# Tuning a minibinder against a Yersinia pestis oxidoreductase

The target was an SDR family NAD(P)-dependent oxidoreductase from Yersinia pestis, possibly just one domain of it: MNDHKKRPDLEKRPDLEKQSYPEKQSLSGKRALVTGAGQGIGAAIAEGLAATGAEVICTDISRERAAATAQALNAKGYNVRAEGLDVTDSAAIDALAAALPPLDVLG

The starting binder had 67 residues: SEERRRVRRMLRAYLRIARRQPGPRMSAWVEEPLPDGRIRAFKLDFRRGRIVFDAILTEDEFFEALQ

Here is the predicted structure of the unmutated complex.
């Protein structure tokens, strides 16, 4: 009857409010890196994280698009910088990861 | 499909970043927009190399989960 179903859907699909702690309202002191942040959902993710207080590193294969996102978000008072990054380029990933201070969130 | 290839590339890049980052435990969100406007979202625990969350969310739910 219920012996092989070990997926308690209520537990695996948690209420987003239940996963929210006071820290959710503030990511101050946290650092995030977002790929594809020059456009689309990546730019929206970068804004969402920045609005909660995170320092955000916007990355995109086009450095110019990432810079445009960062400029727009900084004009809103957030803390955002931009980097070019091709996520298929392992050497570029290694170099960026080594150059950055510790990251808390990837997106 | 092209979306699955993009997700795999994103996952590989995130795992590579995580291996080179010292310090506290890091998490990652990997997202795939769906044709109906919802988002399939994965949350990764890099220390254990496991997916700890996998759900289809509305945009509002996804952005709440990021926080």
């Amino acid at each position: 009857m219920n012996d092989h179903k070990k997926r308690p859907d209520l537990e695996k699909r948690p209420d987003l409010e239940k996963q929210s702690y006071p820290e959710k309202q503030s990511l101050s002191g946290k650092r995030a890196l977002v790929t594809g942040a020059g456009q689309g959902i990546g730019a929206a993710i970068a804004e969402g994280l920045a609005a909660t207080g995170a320092e955000v590193i916007c990355t995109d294969i086009s450095r110019e698009r990432a810079a445009a996102t960062a400029q727009a978000l900084n004009a809103k008072g957030y803390n955002v910088r931009a980097e070019g990054l091709d996520v298929t380029d392992s050497a570029a990933i290694d170099a960026l990861a080594a150059a950055l201070p510790p990251l808390d969130v990837l997106g | 499909s092209e979306e699955r290839r993009r997700v795999r590339r994103m996952l590989r890049a995130y795992l590579r970043i995580a291996r080179r980052q010292p310090g506290p435990r890091m998490s990652a969100w990997v997202e795939e927009p769906l044709p109906d406007g919802r988002i399939r979202a994965f949350k990764l625990d890099f220390r254990r190399g496991r997916i700890v969350f996998d759900a289809i969310l509305t945009e509002d739910e996804f952005f709440e989960a990021l926080q």

The site had three main parts. The binder's first helix lay against target T35 and the stretch from V87 to A97. Its first strand paired, backbone to backbone, with target D104 and L106. Its sheet and second helix covered a hydrophobic patch around target I41 and I45.

All structures and outcomes here were computed rather than measured, with each effect inferred by comparing predicted complexes. Every design changed the binder's parent sequence, meaning the best one so far.

## Design 1: Q21R, I39M, F46L

Loop residue Q21 hydrogen-bonded to the backbone of target A97 and L103, while I39 touched target I41 and F46 touched target L106. With all three changed, predicted affinity was much lower. No reliable pose emerged, and the loss could not be assigned to any one change.

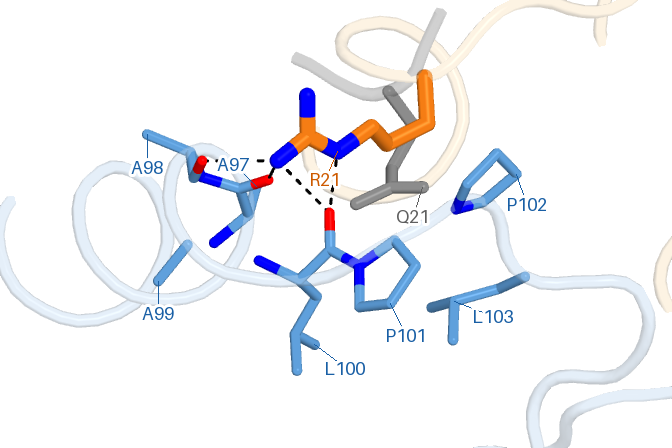
Q21R beside target A97 to L103, with the old side chain gray, the new one orange and target residues blue. In every panel, a dashed line is a polar contact in that particular model; only those that persist from model to model count as bonds in the text.

## Design 2: I39K

I39, on the second strand, rested against target I41. Lysine here lowered predicted affinity. The pose was uncertain, but a charged group probably suited this hydrophobic patch poorly.

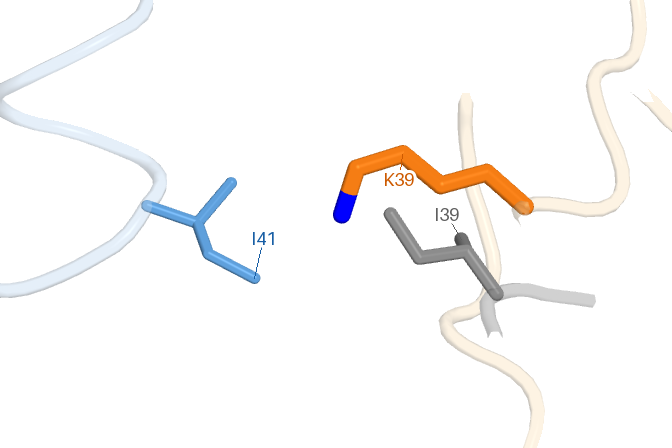
I39K beside target I41.

## Design 3: I39L

The same neighbor of target I41 became leucine. Predicted affinity was about the same, so the parent sequence stayed. Leucine kept the contact, while the binder shifted and traded several others, suggesting that a similar hydrophobic side chain was tolerated.

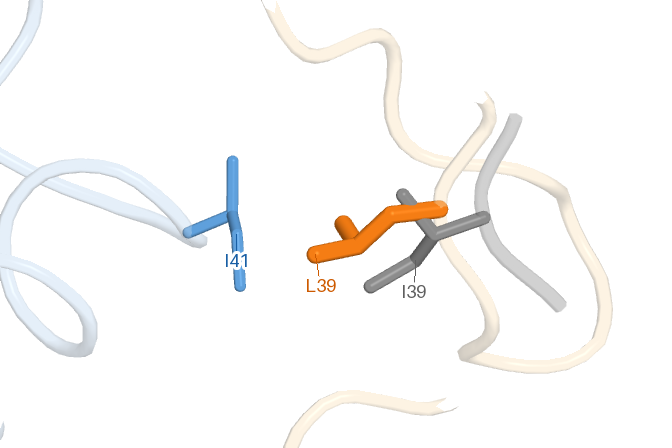
I39L beside target I41.

## Design 4: E31I, I39V, F62Y

All three positions faced the hydrophobic patch: E31 touched target I41 and I45, I39 touched I41, and F62 touched I45. Predicted affinity fell, and the binder could not be placed reliably. Which change was responsible remained unclear.

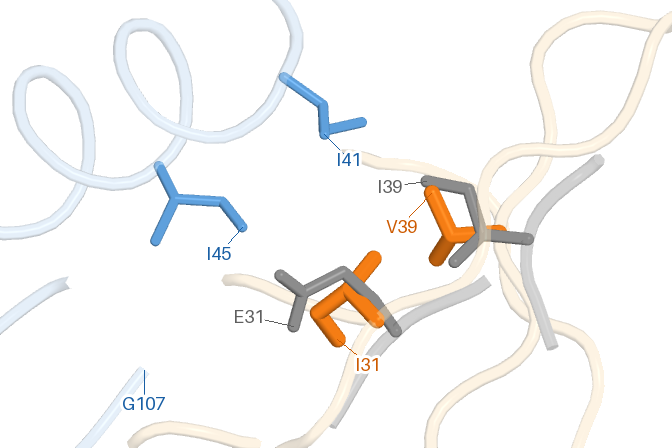
E31I and I39V with target I41, I45 and G107.

## Design 5: E64A

E64, on the second helix, only grazed target K24. Alanine gave higher predicted affinity, and this became the parent sequence. A64 made no consistent contact with the target, so the contacts did not explain the gain.

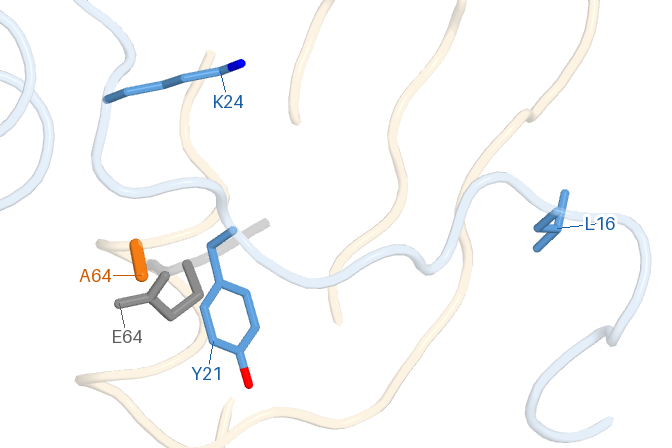
E64A near target L16, Y21 and K24.

## Design 6: Y14F

Y14, on the first helix, nestled against target T35, L106 and G107, hydrogen-bonding to T35 and the G107 backbone. Removing its hydroxyl made predicted affinity much lower and left no dependable pose. In this parent sequence, those bonds probably helped hold the binder in place.

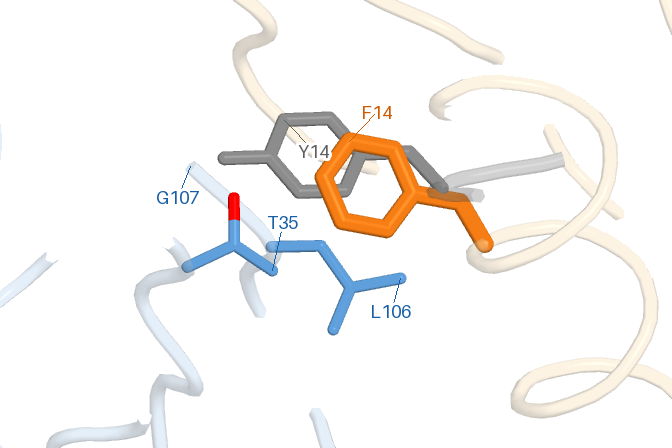
Y14F with target T35, L106 and G107.

## Design 7: R9V, A13S, F63R

On the first helix, R9 touched target T88 and A13 touched target V87; on the second, F63 lay against target A44 and I45. The combination had lower predicted affinity and an unresolved pose. Putting polar groups against hydrophobic surfaces may have hurt, though no change was tested alone.

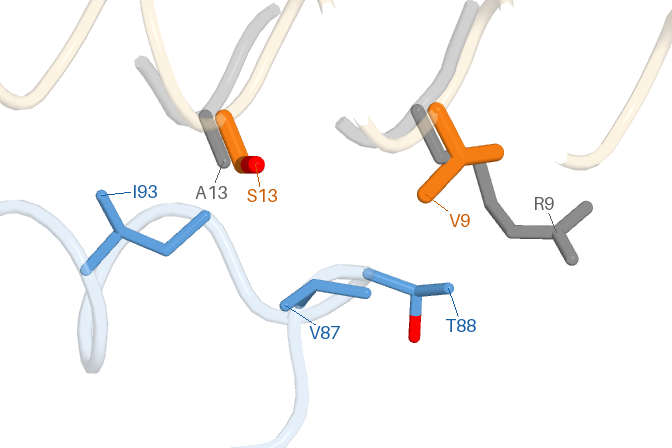
A13S and R9V near target V87, T88 and I93.

## Design 8: D54L

D54, on the third strand, had only glancing contact with target P8, L10 and L16. Predicted affinity dropped with leucine. There was no trustworthy pose, and such faint contacts offered no explanation.

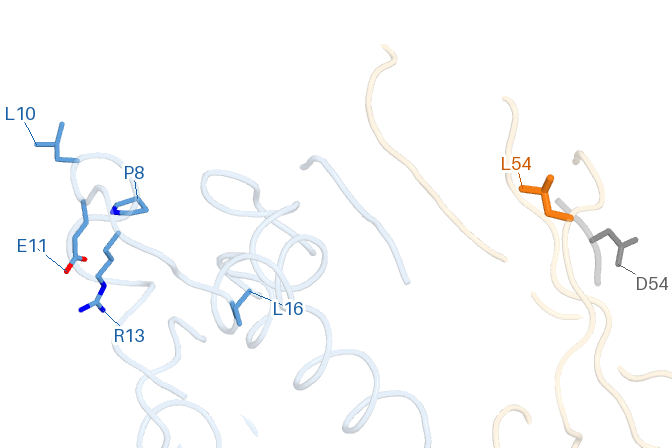
D54L near target P8, L10 and L16.

## Design 9: R20F, R40M, L66R

R20 formed a salt bridge with target D94 and touched A97, R40 brushed target P8, and L66 sat against target I45 and L49. Predicted affinity was far lower, with the binder's position uncertain. Losing the salt bridge or bringing charge into the hydrophobic patch could each have contributed.

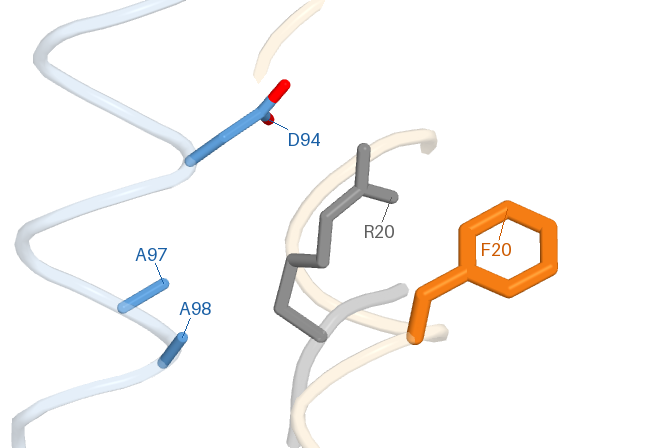
R20F, laid onto the parent sequence's pose, with target D94, A97 and A98.

## Design 10: A13L, E31R

A13 touched target V87, and E31, on the first strand, lay across target I41 and I45. Together the changes lowered predicted affinity. In a shifted pose, L13 reached target V87 and I93, while binder I17 lost its contact with I93. R31 left the two isoleucines and hydrogen-bonded to the target T35 backbone. The new contacts apparently did not repay the lost packing.

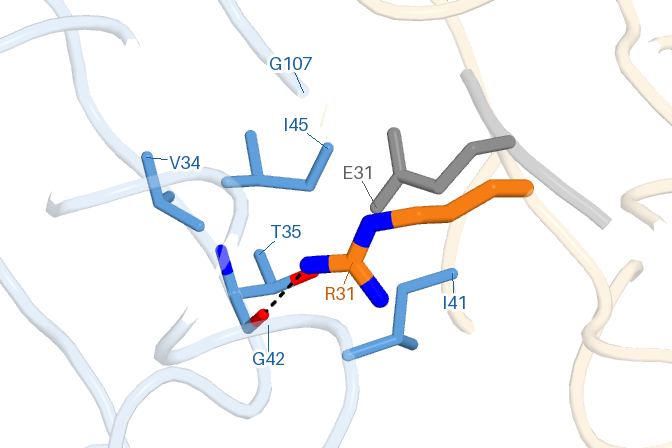
E31R with target T35, I41 and I45.

## Design 11: I17F

I17, on the first helix, fitted among target I93, A97 and L106. Predicted affinity was lower with phenylalanine, and no clear pose formed. The ring was still hydrophobic, so its bulk or shape was the likely problem.

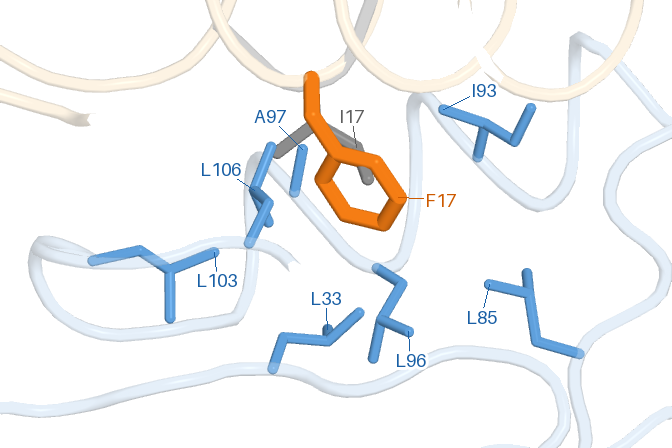
I17F among target I93, A97, L103 and L106.

## Design 12: Y14F, P24D, M26I

Y14 hydrogen-bonded to target T35 and G107. In the loop after its helix, P24 had no lasting target contact, and M26 touched target L103, D104 and L106. Predicted affinity rose, and all three changes entered the parent sequence.

F14 still lay against T35, L106 and G107, without the hydrogen bonds. D24 stayed clear of the target, and I26 touched L106. The pose shifted, bringing binder M10 against target T35. Since Y14F alone had been very costly, one or both loop changes probably allowed an arrangement that no longer needed the hydroxyl.

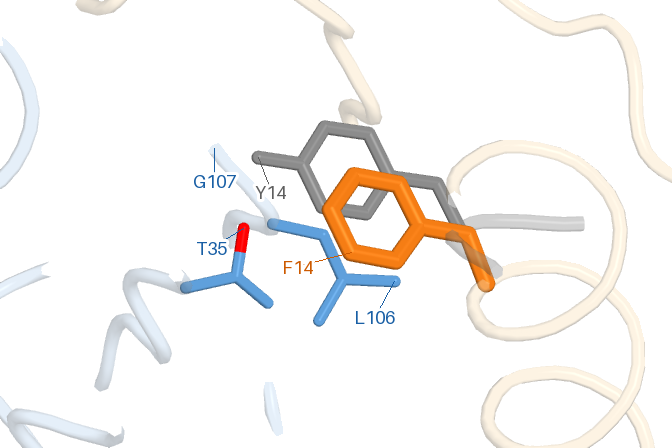
Y14F beside target T35, L106 and G107.

## Design 13: R16M, F53L

R16, on the first helix, touched target S90 and I93 and formed a salt bridge with D94. F53, on the third strand, touched target K12. The pair gave higher predicted affinity and was carried forward.

M16 lay along S90, I93 and D94, while L53 made no persistent contact. Methionine may have suited the surface around I93 well enough to offset the lost salt bridge, but either change could have produced the gain.

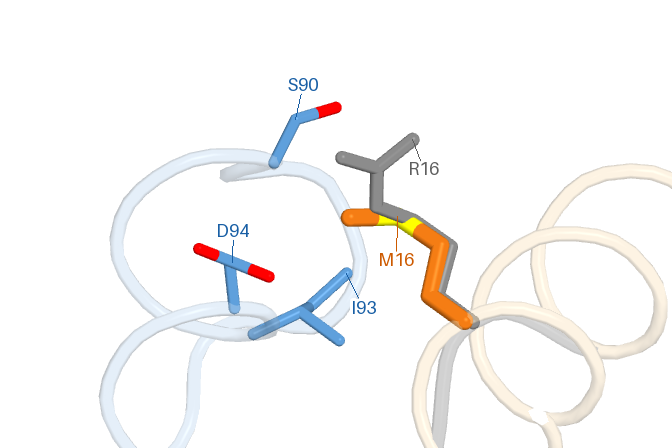
R16M with target S90, I93 and D94.

## Design 14: F46L

Loop residue F46 by now only skimmed target L106. With leucine, predicted affinity was much higher, and the change was kept. L46 touched L106 just as lightly, so the contacts did not account for the effect; perhaps the smaller side chain fitted better within the binder. Design 1 had included this change too, but with other changes and a different parent sequence.

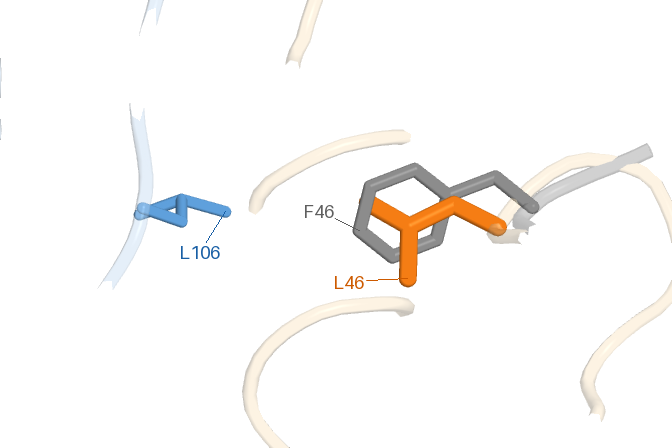
F46L near target L106.

## Design 15: A13W

A13 made light contact with target V87 and I93. Tryptophan sent predicted affinity far lower, leaving the pose undetermined. Its large ring probably lacked room between the first helix and the target.

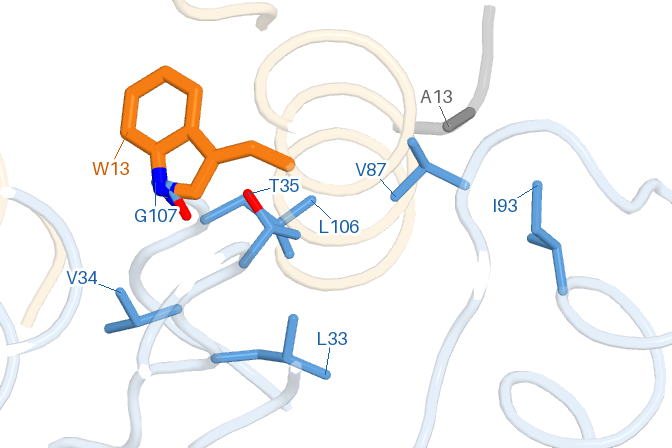
A13W, laid onto the parent sequence's pose, with target T35, V87 and I93.

## Design 16: I26F, D60N

I26 rested on target L103 and L106, while D60, on the second helix, had no regular target partner. Predicted affinity came out lower. F26 added contact with target D104 and N60 grazed target Q19 and Y21, but binder F63 lost target I45. That loss may have outweighed the additions.

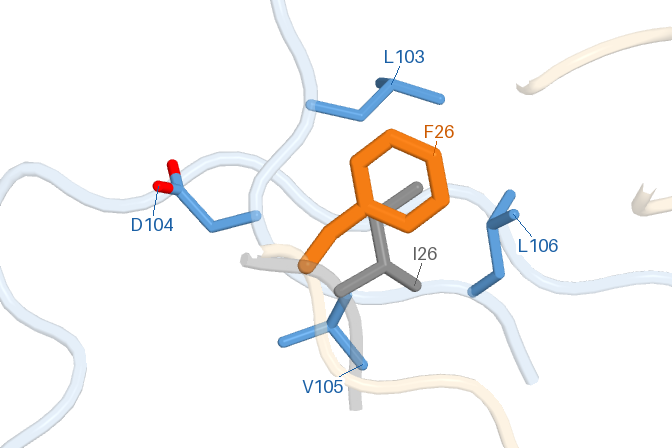
I26F beside target L103 to L106.

## Design 17: F14P, R19I, Q21M

F14 sat against target T35, L106 and G107, R19 formed a salt bridge with target D94, and Q21 hydrogen-bonded to the backbone of target P101 and L103. Predicted affinity fell sharply, and no reliable pose remained. Proline tends to disrupt helices, and the other replacements could not make those polar contacts, so any of the three might have contributed.

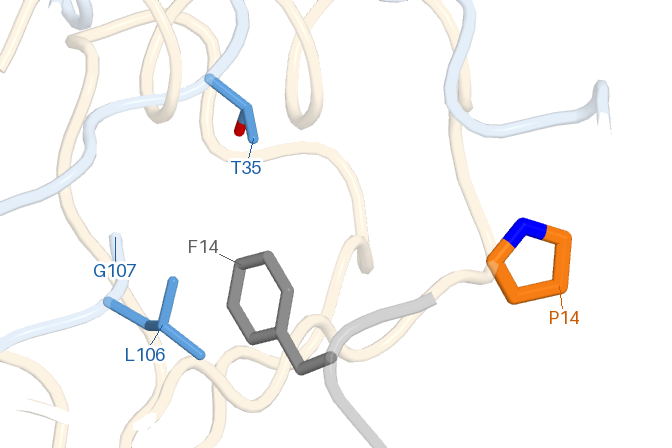
F14P, laid onto the parent sequence's pose, with target T35, L106 and G107.

## Design 18: E32L

E32, on the first strand, just reached target I41. Leucine left predicted affinity essentially unchanged and was not adopted. Its contact was equally faint, suggesting a peripheral position.

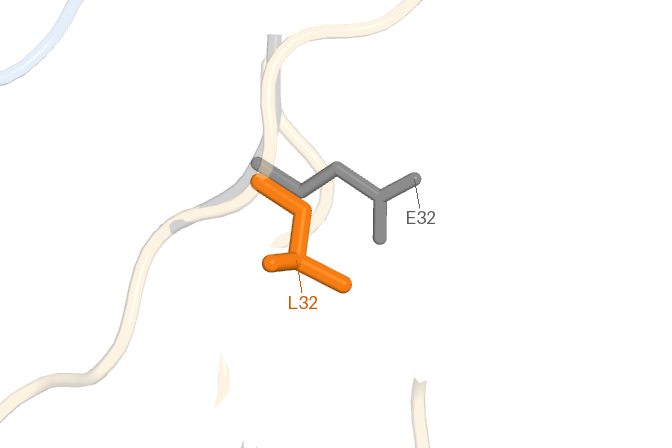
E32L, with no target residue close enough to draw.

## What this target wants from a binder

Design 14 was the best overall, with much higher predicted affinity than the start. It carried Y14F, R16M, P24D, M26I, F46L, F53L and E64A: SEERRRVRRMLRAFLMIARRQPGDRISAWVEEPLPDGRIRAFKLDLRRGRIVLDAILTEDEFFAALQ

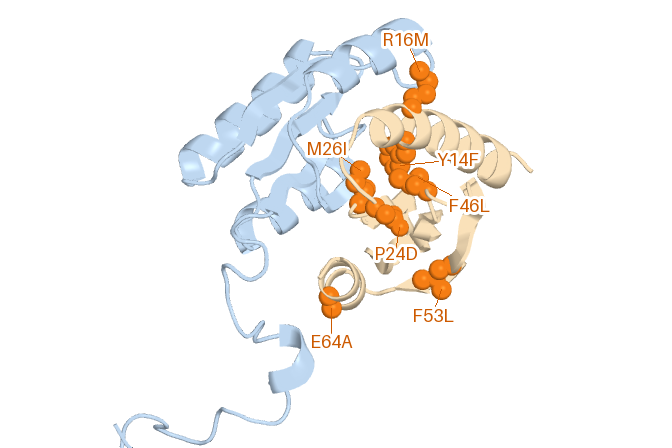
The final complex, with the target pale blue, the binder pale orange and side chains that differ from the start as orange spheres.

The predictions favor a largely hydrophobic face on the binder's first helix: M10 against target T35 and V87, an aromatic ring at 14 against T35, L106 and G107, M16 beside I93, and I17 against L106. Position 13 is best kept small. Polar contacts border this face, with binder R19 and R20 pairing with target D94, R25 with target D104, and Q21 bonding to the target backbone.

The favored model also pairs the backbone of binder S27 and W29 with the target strand at D104 and L106, with I26 alongside. Binder E31, P33, I39, F62, F63 and L66 cover the target helix from I41 to L49, mostly through hydrophobic side chains, and position 39 accepts isoleucine or leucine.

The predictions argue against lysine at 39, bulky rings at 13 and 17, and leucine at 54. They favor leucine at 46 and alanine at 64, although neither makes much contact with the target. At position 14, the preference depends on context: phenylalanine was favored only when it arrived with the loop changes at 24 and 26.